# Minibinder designs against a YkgJ family cysteine cluster protein

The target was a YkgJ family cysteine cluster protein from a Nitrospirota bacterium.

Target sequence: MMILDSQRDAEVDERETLSAEQIALEIKRVFEEISPLIESFTSLVCPTCMNVCCRHKHSLYDEEDRLFLNALGVGAENNLNLDPEGPCEFLKETGCVRPRWLRPFRCTWYFCEGLLKYMPEASGKRYREMVKKLNDLIELRKKLLSIKKAPL

Starting binder sequence: RRRFRRKIRRLFERFLERVRALAKEAKNPDEFKEALKEIFFDFLDDIEEPWLDDDSDFDEEEYQDELELVQDYMELMMIQFELLIKQ

Modelled complex:
């Protein structure tokens, strides 16, 4: 029985795609879990904050964001015609209108000074749980990147 | 306990200011981690210093809880620093 090289290559690509999709689904799940933890802090601090930190320049996807969204089969692109220093187009009076998994990862790992001072004092348990899930996200994103960029 | 909590809050705010200043100065993750350890040991010394004369304000449980929170905060700062320099 002979095995064709093209059949081998197709099988390897299919396995890599399935593995990448599985990792992306887990990333989405962790985003969905961390979101209420983060919002429990931001909902108490950010409505009265004088500084708007959701700027258009921070809404841009990086390479890992795009790999994640592509693995989910989601097409998303940045609007290149907006003022980088202006408010993020998805920021409304009630906050960001996008589910957290659709936001650039920066929107989940960046905390302003006010939040950094507040969060540990407000609830050590929720803070620790949030940090653990943030680490999970970082490790899963590294895993996805390594699959897509593995050298031959 | 209320006095101990106020002391802990002030020391934590000082720690946070030093860590954020370090994040602007550090050139790589190894330098950041090494200096962060020094800032943490200074924080521990500051927290522990007052107990030589008067234990009535000291709360062992609150102290241990604060140590855990600070260590988790240090982990978050390492995460943010590493992600920031990738940008």
């Amino acid at each position: 029985m002979m095995i064709l090289d093209s059949q081998r290559d197709a099988e390897v690509d299919e396995r890599e795609t399935l593995s990448a999709e599985q990792i992306a689904l887990e990333i989405k799940r962790v985003f969905e879990e961390i979101s209420p933890l983060i919002e429990s802090f931001t909902s108490l601090v950010c409505p009265t904050c004088m500084n708007v930190c959701c700027r258009h320049k921070h809404s841009l996807y990086d390479e890992e964001d795009r790999l994640f969204l592509n693995a989910l089969g989601v097409g998303a692109e940045n609007n290149l015609n907006l003022d980088p220093e202006g408010p993020c187009e998805f920021l409304k009076e009630t906050g960001c209108v996008r589910p957290r998994w659709l936001r650039p990862f920066r929107c989940t790992w960046y905390f302003c000074e006010g939040l950094l001072k507040y969060m540990p004092e407000a609830s050590g348990k929720r803070y620790r749980e949030m940090v653990k899930k943030l680490n999970d996200l970082i490790e899963l994103r590294k895993k996805l990147l390594s699959i897509k960029k593995a050298p031959l | 306990r209320r006095r101990f909590r106020r002391k802990i809050r002030r020391l934590f705010e000082r720690f946070l200011e030093r860590v954020r200043a370090l994040a602007k100065e550090a050139k790589n993750p190894d330098e950041f981690k090494e200096a962060l350890k020094e800032i943490f040991f200074d924080f521990l010394d500051d927290i522990e210093e007052p107990w030589l004369d008067d234990d009535s304000d000291f709360d062992e449980e609150e102290y241990q809880d604060e140590l855990e929170l600070v260590q988790d905060y240090m982990e978050l700062m390492m995460i943010q620093f590493e992600l920031l320099i990738k940008q």

Nothing here rests on binding measurements; all structures and outcomes are predictions.

## E75T

The change E75T, in the binder's third helix, came out ahead of the starting design in the prediction. Glu75 had hydrogen-bonded to the target's Asn135, whereas Thr75 rested against the target's Val131. Threonine's methyl group may have suited that nonpolar neighbour better than a long, charged side chain. This design became the template, the basis for further changes.

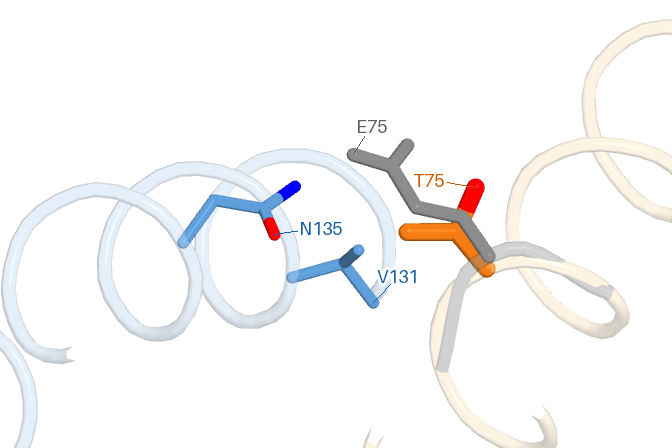
E75T, with the old side chain in gray, the new one in orange, and target residues Val131 and Asn135 in blue. Each close-up shows one of several predicted models, with close polar atoms joined by dashes; the text goes by what most predictions agree on, which may be fewer bonds.

## Q87Y

With Q87Y at the binder's C-terminus, the design came out behind the template and was dropped. Gln87 had hydrogen-bonded to the target's Arg106 and touched its Trp109. The tyrosine variant could not be placed reliably on the target, so poor accommodation of the larger ring was only a possible explanation.

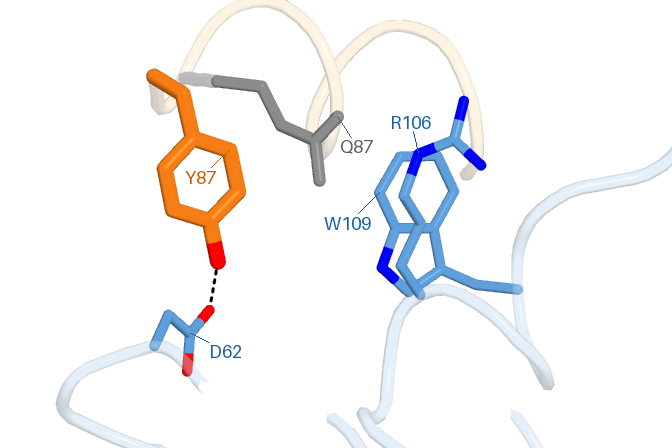
Q87Y with target residues Asp62, Arg106 and Trp109.

## Q71E

Q71E, in the third helix, came out about level, and the template kept its glutamine. Neither side chain made a steady contact with the target, which probably explained why the added negative charge mattered little.

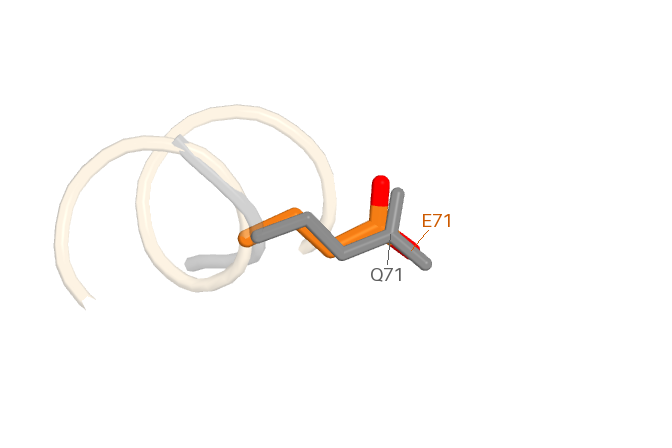
Q71E, with no target residue near enough to be drawn.

## L83V

The prediction put L83V, near the end of the third helix, far behind the template, and it was discarded. Leu83 had lain against the target's Trp109, but the valine design had no dependable placement. Valine is shorter, branches next to the backbone and favors helices less, so it may have lost reach toward the tryptophan or unsettled the helix.

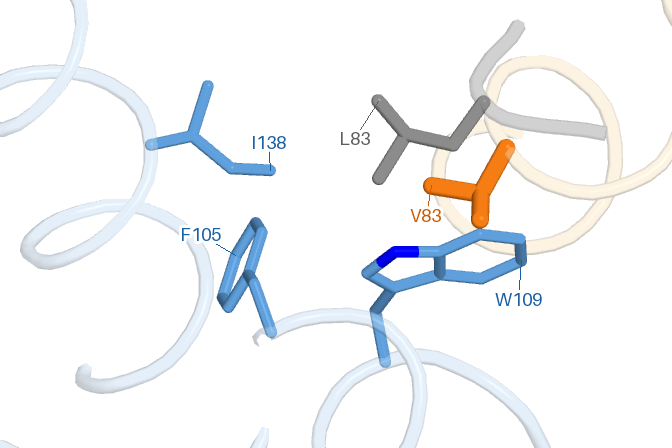
L83V laid onto the earlier design's pose, with target residues Phe105, Trp109 and Ile138.

## L84F

One position along, L84F came out far behind and was not kept. Leu84 had contacted the target's Trp109 and Tyr110, while with phenylalanine the arrangement of the complex became uncertain. Aromatic neighbours do not guarantee room for another ring, and this one may have been too bulky.

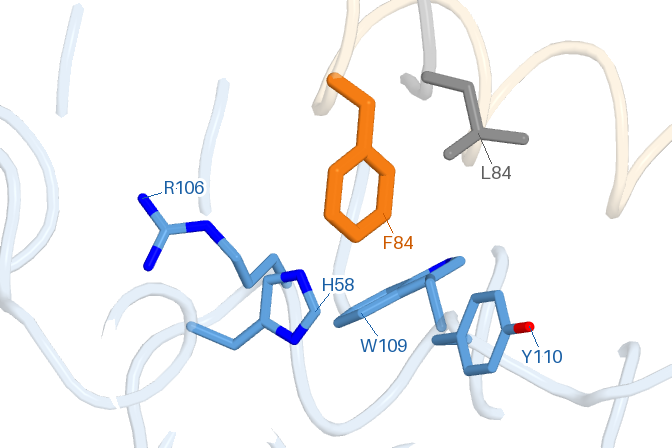
L84F with target residues His58, Arg106, Trp109 and Tyr110.

## R20K, D72N and L83E

A design combining R20K in the first helix with D72N and L83E in the third came out behind, leaving the template unchanged. The binder's Arg20 had touched the target's Glu113. Binder Asp72 had met target Tyr127 and formed a salt bridge with target Arg128, and binder Leu83 had leaned on target Trp109.

The new contacts could not be read with confidence. Removing the charge at 72 or putting a carboxylate beside the tryptophan could each have hurt, but no change was tested alone.

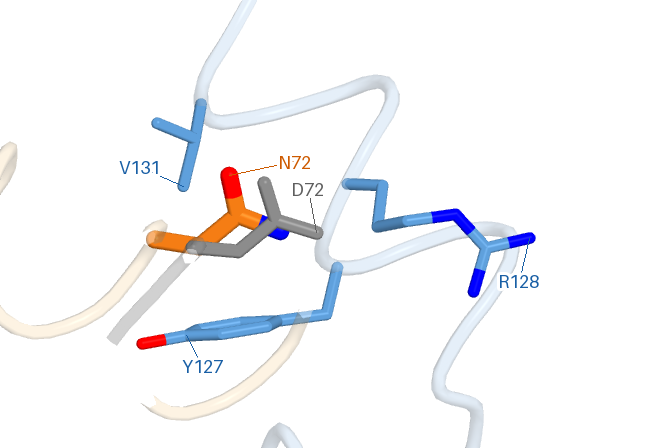
D72N with target residues Tyr127, Arg128 and Val131.

## E68D, L76H and L83Q

Together, the third-helix changes E68D, L76H and L83Q came out far ahead in the prediction and gave the new template. Where Glu68 had only grazed the target's Arg128, Asp68 lay against it and formed a salt bridge. Leu76 had contacted the target's Phe111, Leu116 and Tyr127; His76 exchanged the Leu116 contact for Val131 and added a hydrogen bond to Tyr127. Gln83 kept leucine's contact with the target's Trp109 and also reached its Ile138.

Elsewhere, binder Tyr73 gained a hydrogen bond to the backbone of target Leu116, and binder Phe12 met target Glu121, although binder Arg20 came near the similarly charged target Lys117. Histidine's ability to combine ring packing with hydrogen bonding may have helped, but the gain could be credited only to the set.

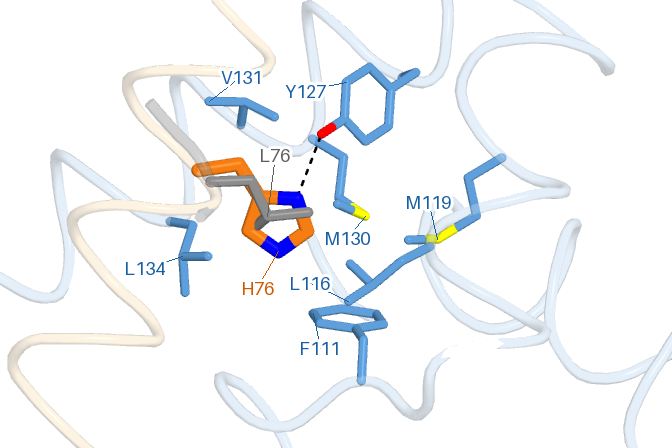
L76H with target residues Phe111, Leu116, Met119, Tyr127, Met130, Val131 and Leu134.

## F12H, D68Q and Q83I

F12H in the first helix, made with D68Q and Q83I, fell behind the template and was set aside. Phe12 had covered the target's Pro120 and Glu121, whereas His12 hydrogen-bonded to Glu121 but left the proline. Gln68 still touched the target's Arg128, without the salt bridge, and Ile83 kept the target's Trp109 but lost its Ile138. Binder Lys86 and Gln87 also lost their target contacts. The new hydrogen bond apparently did not offset these losses, though the cost of each change remained unknown.

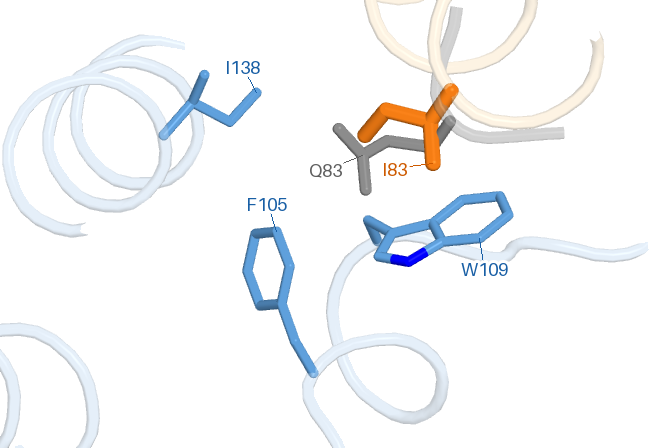
Q83I with target residues Phe105, Trp109 and Ile138.

## Q80L

The third-helix change Q80L came out behind, so glutamine stayed. Gln80 had fitted against the target's Trp109 and Tyr110 while hydrogen-bonding to the backbone of its Phe111. Leu80 retained only the Trp109 contact. Hydrogen bonds from binder Tyr73 to target Leu116 and from binder Gln87 to target Arg106 also disappeared. Despite its aromatic surroundings, this site seemed to favor an amide that could satisfy a backbone polar group.

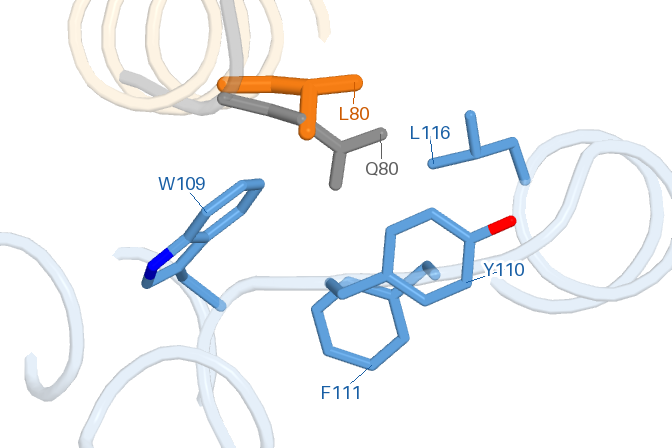
Q80L with target residues Trp109, Tyr110, Phe111 and Leu116.

## L16M

In the first helix, L16M moved the design ahead in the prediction and was carried into the template. Leu16 had only brushed the target's Pro120 and Glu121, while Met16 settled against both. The longer, more flexible side chain probably closed a gap that leucine could not span.

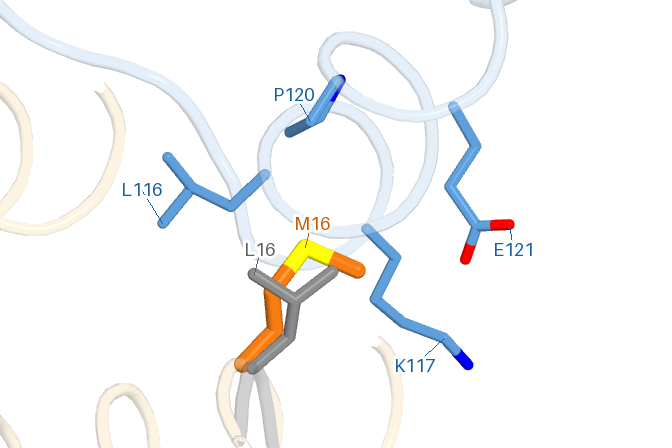
L16M with target residues Leu116, Lys117, Pro120 and Glu121.

## K24W, D72E and Y73K

The design carrying K24W, D72E and Y73K came out far behind and was discarded. Lys24, in the first helix, had formed a salt bridge with the target's Glu113, but Trp24 found no steady partner. Glu72 touched the target's Arg128 and Val131 without aspartate's salt bridge to Arg128. Tyr73 had contacted the target's Pro120 and Tyr127 and hydrogen-bonded to its Leu116 backbone; Lys73 kept only Pro120 and added a salt bridge to target Glu121.

Binder Phe12 and Met16 also lost packing against the target. The combined losses plausibly outweighed the new charge pair, but no single change could be blamed.

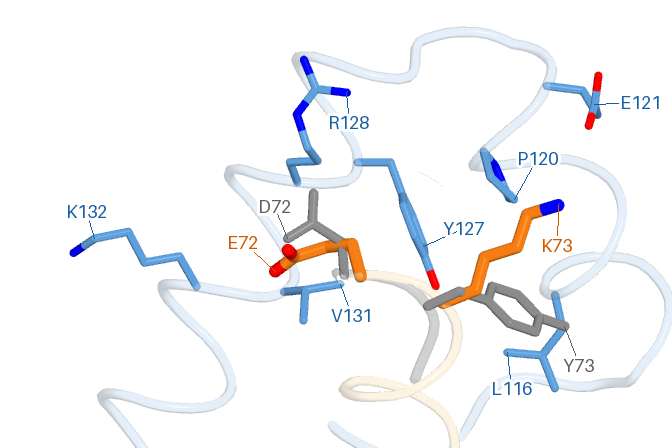
D72E and Y73K with target residues Leu116, Pro120, Glu121, Tyr127, Arg128, Val131 and Lys132.

## E13N, H76L and Q80F

Combining E13N, H76L and Q80F left the design far behind, and the template stood. Glu13, in the first helix, had sat near the target's Glu121, so asparagine might have eased a repulsion. However, leucine could not reproduce the hydrogen bond from binder His76 to target Tyr127, nor phenylalanine the one from binder Gln80 to the target's Phe111 backbone. Those losses offered only a tentative explanation, since the changes came together and the complex was not confidently modelled.

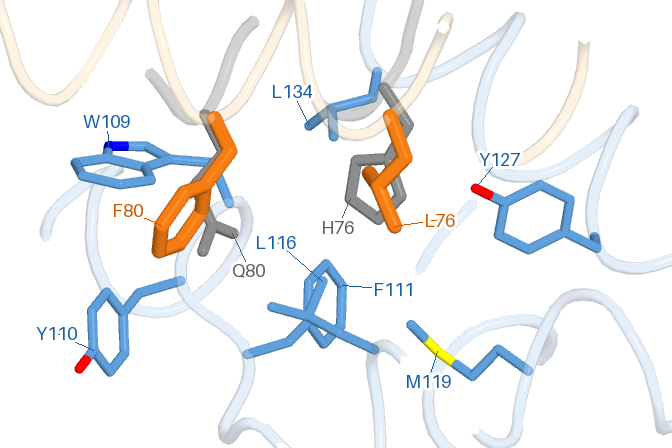
H76L and Q80F with target residues Trp109, Tyr110, Phe111, Leu116, Met119, Tyr127 and Leu134.

## E82D

The prediction placed E82D about even with the template, and it was not adopted. This third-helix position kept its charge and had no lasting target contact with either side chain, so shortening it probably left the interface alone.

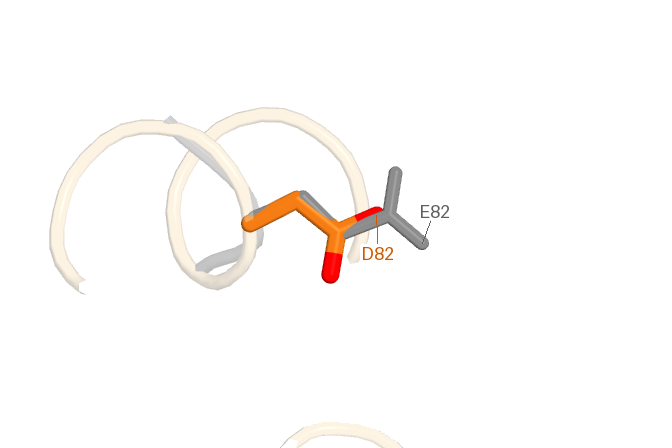
E82D, with no target residue close enough to show.

## F4L

Near the binder's N-terminus, F4L came out roughly level, and phenylalanine was retained. Neither residue engaged the target steadily, and the first helix seemed to tolerate the smaller hydrophobic side chain.

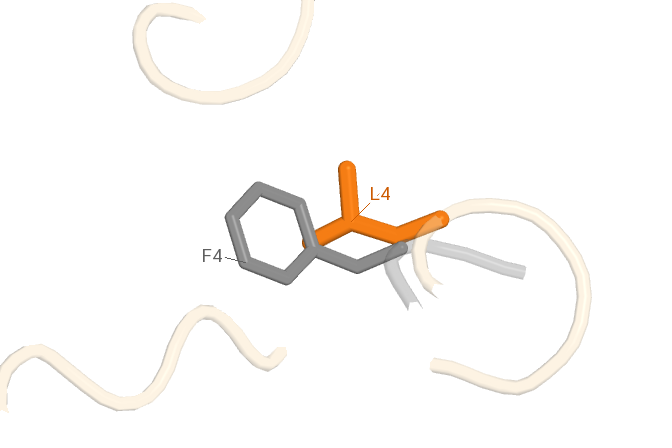
F4L, with no target residue within drawing range.

## K86L

K86L, at the end of the third helix, came out neither ahead nor behind and was not kept. Lys86 had formed a salt bridge with the target's Glu64, while Leu86 made no consistent contact. The bridge apparently contributed little, as is common for charge pairs exposed to water.

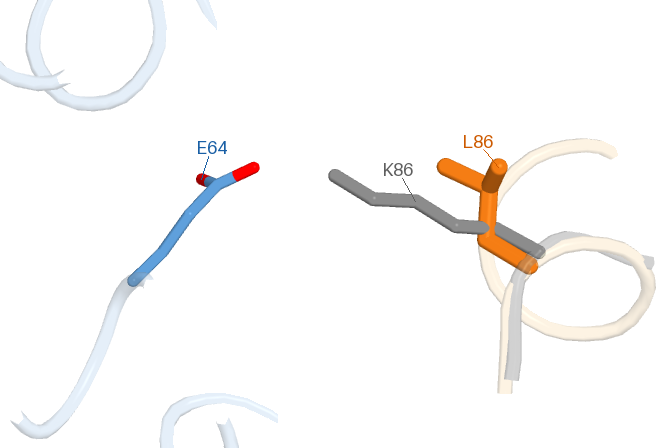
K86L with target residue Glu64.

## L84Q

With L84Q, the design roughly tied the template, which kept leucine. Gln84 lay against the target's Trp109 as Leu84 had. Hydrogen bonds from binder Gln83 to target Trp109 and from binder Gln87 to target Arg106 were lost without evident cost. Alongside L84F, this suggested that size and shape mattered more than polarity at position 84.

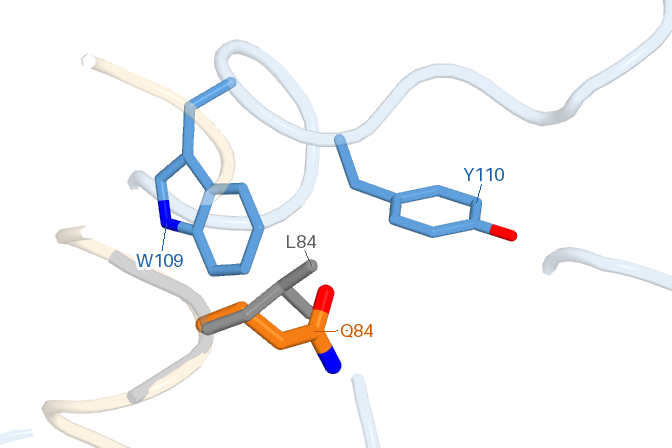
L84Q with target residues Trp109 and Tyr110.

## L16M, E68D, E75T, L76H and L83Q

The best design overall carried L16M, E68D, E75T, L76H and L83Q. It came out far ahead of the starting binder in the prediction, with a confidently modelled interface.

Final binder sequence: RRRFRRKIRRLFERFMERVRALAKEAKNPDEFKEALKEIFFDFLDDIEEPWLDDDSDFDEEEYQDELDLVQDYMTHMMIQFEQLIKQ

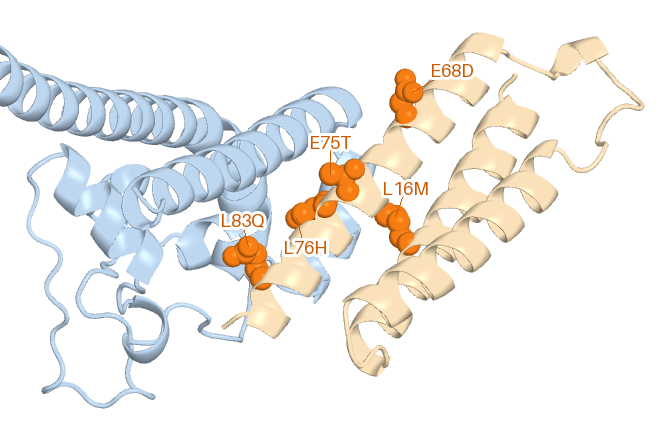
The whole final complex, with the target in pale blue, the binder in pale orange and side chains that differ from the start as orange spheres.

## What the predictions favored

The binder's third helix carried most of the interface. The predictions favored aspartates at 68 and 72 facing the target's Arg128, and threonine at 75 against its Val131. They also favored side chains that both packed and hydrogen-bonded: Tyr73, His76 and Gln80, bonding respectively to the target's Leu116 backbone, Tyr127 and Phe111 backbone. Of these positions, only 75 and 80 were changed alone. Binder Leu69, Met77 and Ile79 supplied nonpolar contacts but were never varied.

Beside the target's Trp109, the favored designs had glutamine at binder position 83 and leucine or glutamine at 84. On the first helix, the predictions favored methionine's reach at 16 toward the target's Pro120 and Glu121, with binder Phe12 also on the proline and binder Arg20 and Lys24 paired with the target's Glu113.

The predictions argued against valine at 83, aromatic rings at 84 or 87, and a purely nonpolar side chain at 80. Combinations that removed salt bridges to the target's Arg128 also fell behind, whereas the changes tried at binder positions 4, 71, 82 and 86 made little difference.